Interviewer: The site's most distinctive residue is a serine at the start of a helix, in the kind of motif where carrier proteins attach their phosphopantetheine arm. Our target is a phosphopantetheine-binding protein from Eubacteriales.

Its sequence is: MRETVLAILKDIRGDVNFEENIKLIDDEILESLDIVAIVGEFNEEFDIEISVEDLTPENFNSLEAMVALIVKAQG

The starting antibody Fv is: VH: QVQLVQSGAEVKKPGASVKVSCKASGYTYTSYLIHWVRQAPGQRLEWMGDILMRGRYKGYNQKFKGRVTITRDTSASTAYMELSSLRSEDTAVYYCARQDRSIIHSWGQGTLVTVSS VL: DIVMTQSPLSLPVTPGEPASISCRSRQSLEEYLFKNALAWYLQKPGQSPQLLIYKISNRASGVPDRFSGSGSGTDFTLKISRVEAEDVGVYYCFQNEIIPATFGGGTKLEIK

Backbone model:
């Protein structure tokens, strides 16, 4: 899973080091359009539905946080 | 300078469908959103949904889910909005608007759809 | 849905005087996630909407500095320091933070 998530993230923002950055939202590295693209790919790739309540810095600040969000959404 | 050019006005009967196109021209990011917004006569703007031009994201206003289908042709830089099972209250001007990054700046000229018996 | 409530609904203004338009969201808007947080649009008679303010307080390109936006949380304001005849139209606040994106009910600015 982590490798698949990383590949998705690199396809969307190839200029970002997702393995080292843990403040992707707090440091404004990701923008709104990036989050839209990420959610779209996660929902389709993992057959999940990320809800509007999940769109928080805690869930999107790091690769590890996003993996945890996907696992939680899977149920 | 991004311009959005929409397809022309349409007159439809109740129960029919309409498909409005929105072509983006000028300089274009590879990743942008197209929003669909309508305005019934004398009413406020009402968001219908959006689509990411590169990627698998679509968003719909639940009010229209089941009747609205938003699609795109990335190679033609064109988005489409199809509204089915038309009713007289669907008479409105339908706009597309483009979001680059965080900003929805460019709007199409609008497409009047009139639904009358 | 996040209900956006604007006031006033109608705003007659003498040219050269200030104007202020309020927008209140039913729930707090956060600026950083996915979002423009709050934007302001002007729809002049017979025209498509045009962006005035994005991310609460940033003027869009080409928008005169007599327009300013402010606010946070649930309360937002658009101010026009000196109204000109060309400012006539309907002003909408807009949130695109939580789906569905929603517009306020509009404020019609008129010259009296």

Designer: That serine is Ser32. Numbering is sequential along each chain; antibody residues carry VH or VL, and all others are the target's. Every structure and binding outcome here is computed, not measured.

Interviewer: VH Leu52, in CDR-H2, rests on Leu33 and Ala37. VL Leu33, in CDR-L1, lies against Ile25, Leu55, Thr56 and Pro57. Is binding gained or reduced with VH L52N and VL L33R?

Designer: Sharply reduced, in the prediction, and no reliable pose emerges. Both replacements put polar groups against largely hydrophobic surfaces, so either could be responsible.

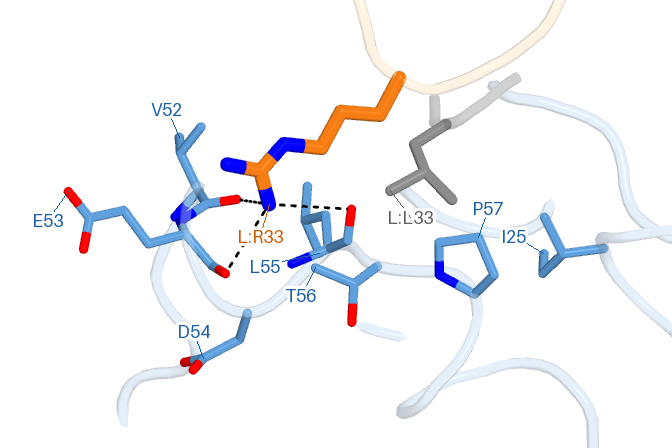
VL L33R near Ile25, Leu55 and Pro57, with the old side chain gray, the new one orange and target residues blue. The close-ups each come from a single predicted structure, whose polar contacts are dashed; the description keeps to bonds found in a majority of the models.

Interviewer: VH Tyr57 covers Val36 and Gly40. Should VH Y57F, together with VL L33F in that Ile25 patch, go into the affinity-maturation round?

Designer: No; the pair is predicted to undermine binding. VL Phe33 additionally reaches Ile35 and Phe60, but VH Phe57 loses Gly40, and VH Arg56 loses its salt bridges to Glu41 and Glu45. Extra hydrophobic contact apparently doesn't compensate.

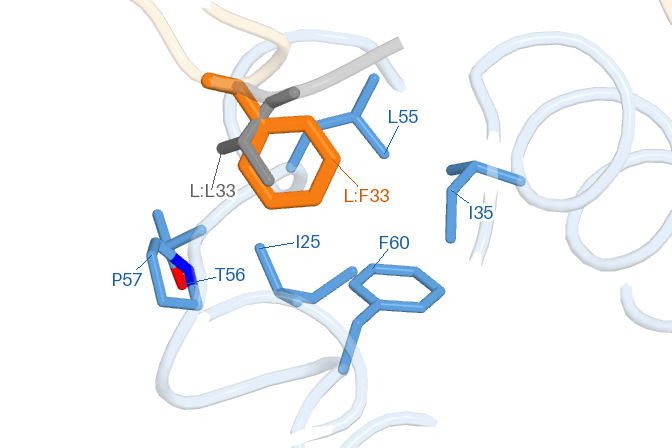
VL L33F among Ile25, Ile35, Leu55 and Phe60.

Interviewer: Besides those salt bridges, VH Arg56 leans on Glu41 and Glu44 and makes a backbone hydrogen bond to Glu41. VH Arg54 has no lasting contact. VH R54P with VH R56H: good idea or bad?

Designer: Neither, really. Predicted binding holds steady, so we keep the starting design. VH Pro54 stays uninvolved, while the histidine hydrogen-bonds to Glu41 and touches Glu44, perhaps enough to cover the lost salt bridges here.

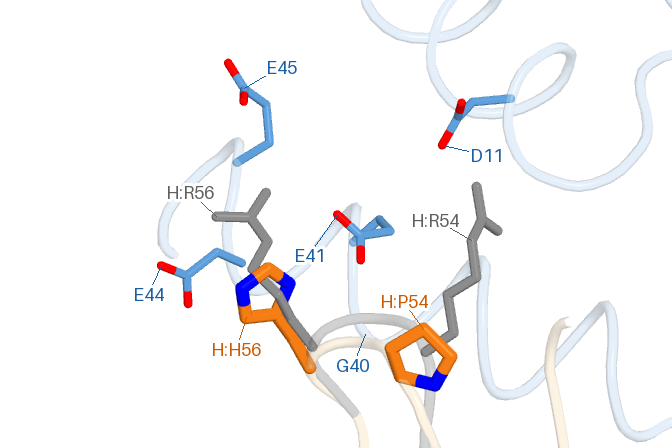
VH R56H and R54P, with Glu41, Glu44 and Glu45.

Interviewer: VH Leu33 sits on the target's Leu33 and Val36. VH Arg101, in CDR-H3, pairs with Glu31 and makes a backbone hydrogen bond to Ser32. What do VH L33Y and VH R101Y do?

Designer: Modelled binding falls steeply, with no trustworthy pose. Two large rings may crowd the start of the helix, though I can't separate their effects.

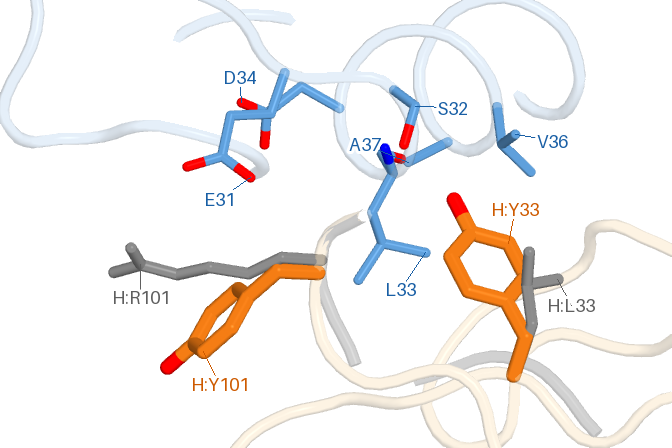
VH R101Y and L33Y laid onto the earlier design's pose, near Glu31, Ser32, Leu33 and Val36.

Interviewer: Take VH Arg101 away from Glu31 with VH R101G, and try VL L33V in the Ile25 patch. Should those go forward?

Designer: Yes; they are predicted to boost binding, and this mutant becomes the current lead. The glycine only grazes Ser32 and Leu33. The valine keeps leucine's contacts, adds Ile35 and Phe60, and forms a backbone-to-backbone hydrogen bond with Leu55. A shorter side chain may let the loop settle closer, but the credit belongs to the pair.

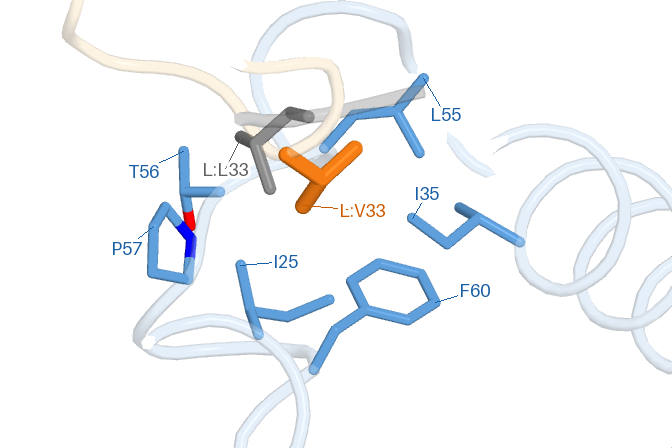
VL L33V with Ile25, Ile35, Leu55 and Phe60.

Interviewer: VH Gln99 just brushes Ser32 and Leu33. VL Lys35 lies on Ile25 and forms a salt bridge with Asp26. Are VH Q99V and VL K35R a good idea?

Designer: A bad one; predicted binding drops below the current lead's. The valine hardly meets Leu33, and the arginine abandons Ile25 and Asp26 for a salt bridge with Glu28. Keeping the charge may not be enough when its partner changes.

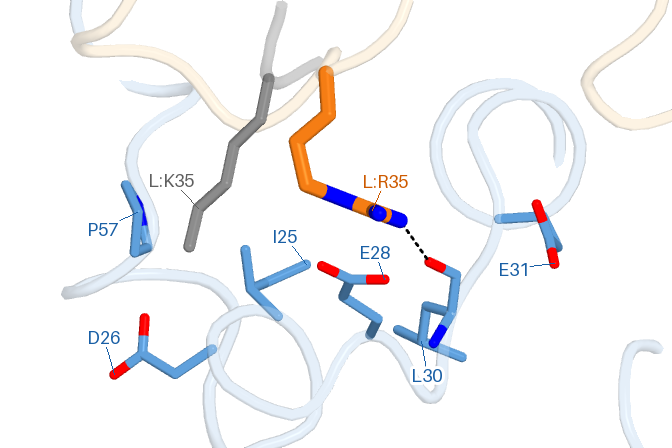
VL K35R near Ile25, Asp26 and Glu28.

Interviewer: VH Gly101 is scarcely in contact, and VL Lys35 still holds Ile25 and Asp26. Is binding gained or reduced with VH G101M and VL K35V?

Designer: Greatly reduced, by the prediction. The methionine touches Glu31 and restores the backbone bond to Ser32, but the valine finds no stable partner, and VH Tyr57 slips off Gly40. Both mutants that remove the Asp26 salt bridge fare worse, suggesting it matters.

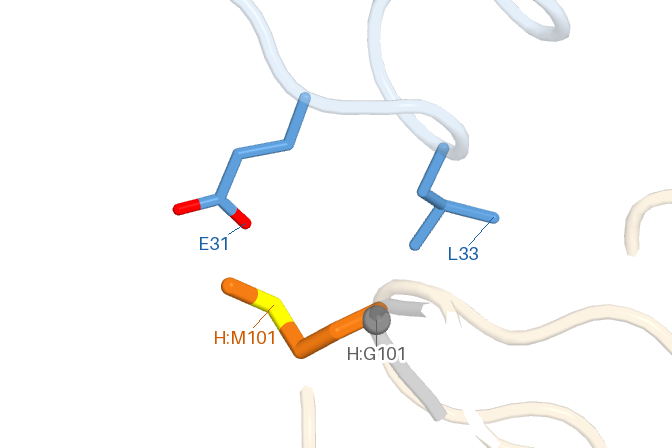
VH G101M beside Glu31 and Leu33.

Interviewer: VH Asp100 skims Leu33, while VH Tyr57 covers Val36 and Gly40. Should VH Y57R and VH D100E enter maturation?

Designer: No; they are expected to undermine binding severely, and the pose becomes uncertain. Arginine probably suits that nonpolar stretch of helix poorly, even on an acidic target, though the longer glutamate could contribute.

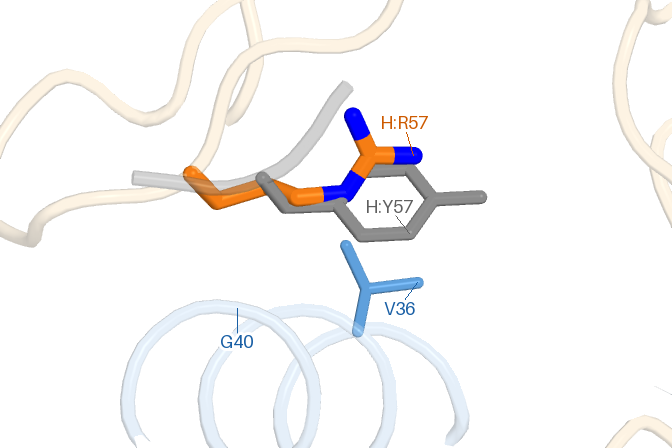
VH Y57R by Val36 and Gly40.

Interviewer: What about VH R56N and VH Y57L, changing both the arginine at the glutamates and the ring over Gly40?

Designer: Bad idea; computed binding drops a long way, again without a dependable pose. Asparagine is short and uncharged, and leucine lacks a flat face to lay over glycine, so two neighbouring holds may weaken together.

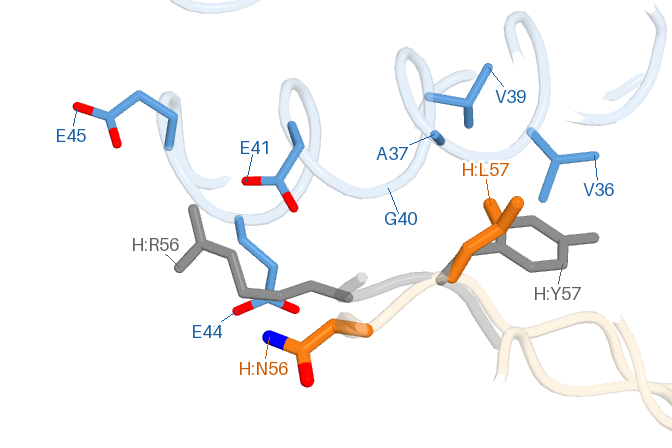
VH R56N and Y57L laid onto the earlier design's pose, near Val36, Gly40, Glu41 and Glu45.

Interviewer: VL Tyr32 now touches Thr56, and VH Leu33 remains on Leu33 and Val36. Gained or reduced with VH L33G and VL Y32F?

Designer: Much reduced, the prediction says. The glycine barely reaches Leu33, and the phenylalanine only skirts Leu55 and Pro57. Salt bridges rearrange elsewhere, but removing the leucine plausibly leaves a gap against the helix.

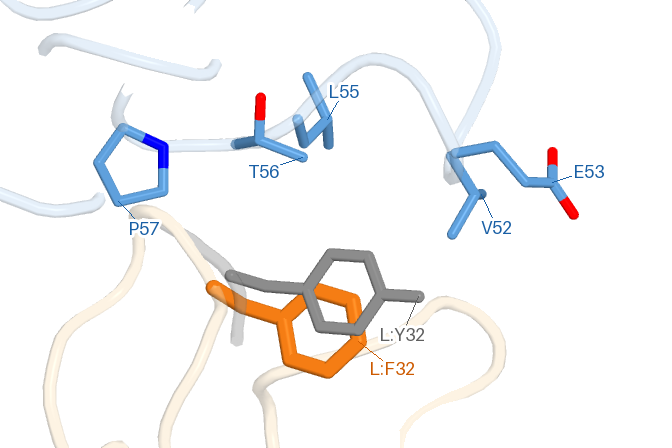
VL Y32F near Leu55, Thr56 and Pro57.

Interviewer: VL Glu31 lightly touches Thr56 and Pro57. VL Pro100, in CDR-L3, makes no consistent contact. Should VL E31Q and VL P100I go forward?

Designer: Yes; the predicted boost is large, and both join the current lead. The glutamine stays peripheral, while the isoleucine packs against Val52. VL Tyr32 shifts from Thr56 to Val52, and VH Leu52 and VL Ile98 gain Val36. Better hydrophobic coverage could explain it, as could shedding a negative charge near an acidic target.

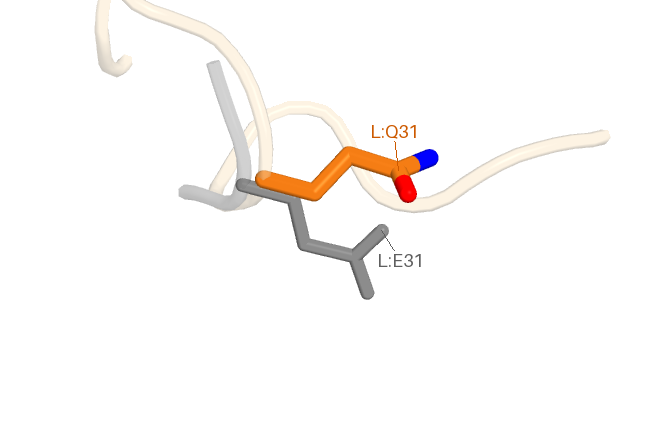
VL E31Q, with no target residue close enough to draw.

Interviewer: In this lead, VL Ile99 contacts Ile50 and Leu55, and VH Arg56 still engages the glutamates. VH R56H with VL I99L: good or bad?

Designer: Bad; modelled binding drops. The histidine hydrogen-bonds to Glu41 without salt bridges, and the leucine loses Ile50. New hydrogen bonds form at Ser32, but VH Leu52 and VL Ile98 leave Val36. Histidine is tolerated in the earlier pairing, so I suspect VL I99L, although the background differs too.

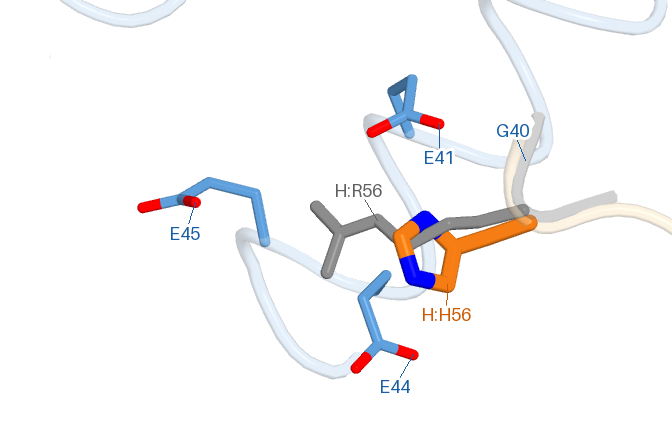
VH R56H facing Glu41, Glu44 and Glu45.

Interviewer: VH Leu52 now rests on Val36 and Ala37, while VL Glu30 has no regular partner. Is binding gained or reduced with VH L52Y and VL E30A?

Designer: Neither; it's essentially unchanged in the prediction, and the current lead stays. The tyrosine keeps both contacts and adds Leu33; the alanine remains unengaged. There seems to be room for a ring, but no clear reward.

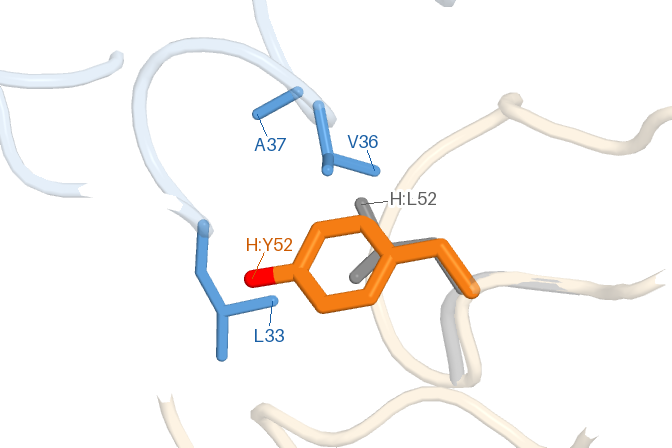
VH L52Y over Leu33, Val36 and Ala37.

Interviewer: VH Ser31 grazes Leu33, and VH Lys58 holds nothing steadily. Should VH S31N and VH K58R enter maturation?

Designer: Optional; predicted binding seems unaffected, and they aren't carried forward. The asparagine also just grazes Leu33 and the arginine finds no partner, as one might expect of conservative replacements at the rim.

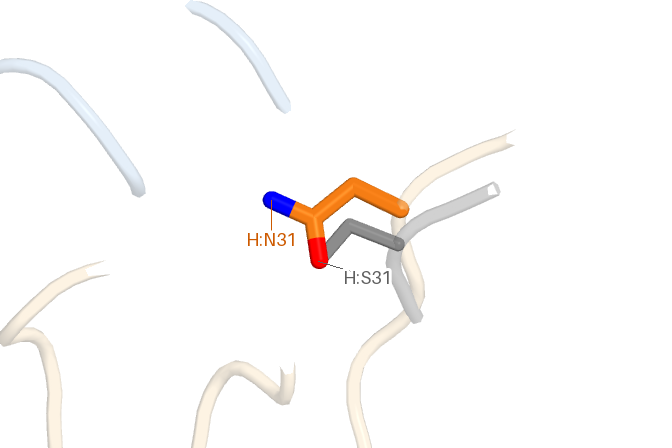
VH S31N, with no target residue near enough to show.

Interviewer: VH Arg56 bridges to Glu41 and Glu45, and VL Tyr32 sits against Val52. Are VH R56G and VL Y32K a good idea?

Designer: A bad one; predicted affinity falls sharply. The glycine makes only glancing contact with Gly40, Glu41 and Glu44, and the lysine with Val52, Leu55 and Pro57. The likely cost is losing a polar anchor and hydrophobic cover at once.

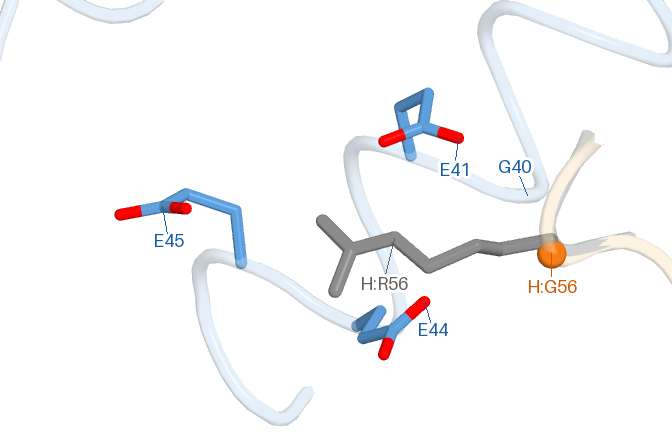
VH R56G near Gly40, Glu41, Glu44 and Glu45.

Interviewer: Which design comes out best overall?

Designer: The one carrying VH R101G with VL E31Q, L33V and P100I. It is predicted to bind far better than the start, with a confidently modelled interface.

Its sequence is: VH: QVQLVQSGAEVKKPGASVKVSCKASGYTYTSYLIHWVRQAPGQRLEWMGDILMRGRYKGYNQKFKGRVTITRDTSASTAYMELSSLRSEDTAVYYCARQDGSIIHSWGQGTLVTVSS VL: DIVMTQSPLSLPVTPGEPASISCRSRQSLEQYVFKNALAWYLQKPGQSPQLLIYKISNRASGVPDRFSGSGSGTDFTLKISRVEAEDVGVYYCFQNEIIIATFGGGTKLEIK

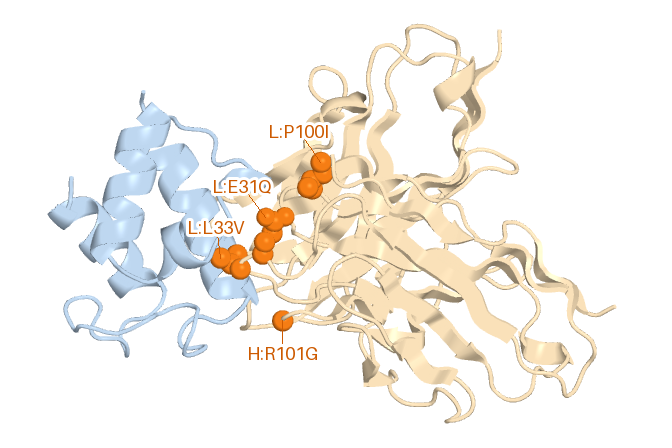
The whole final complex, target pale blue and binder pale orange, with side chains that differ from the start as orange spheres.

Interviewer: So what does this target want from a binder?

Designer: The predictions favor hydrophobic cover on two surfaces. Along the Ser32 helix, that means leucine at VH 33, leucine or tyrosine at VH 52, VH Tyr57 over Val36, Val39 and Gly40, and VL Phe34 against Ile35 and Val36. Beside it, they favor a compact valine at VL 33 among Ile25, Leu55 and Phe60, with VL Ile99 on Ile50 and Leu55, and VL Tyr32 and VL Ile100 on Val52.

Positive charge appears useful at the acidic edges: VL Lys35 for Asp26, VH Arg56 for Glu41 and Glu45, and the framework's VH Lys65 for Glu49. The Glu31 salt bridge looks dispensable, since glycine serves at VH 101.

With the caution that every replacement comes paired with another, the predictions argue against putting charge on the hydrophobic patches, stripping VH 33 or VH 56 down to glycine, and replacing VH Tyr57 or VL Lys35.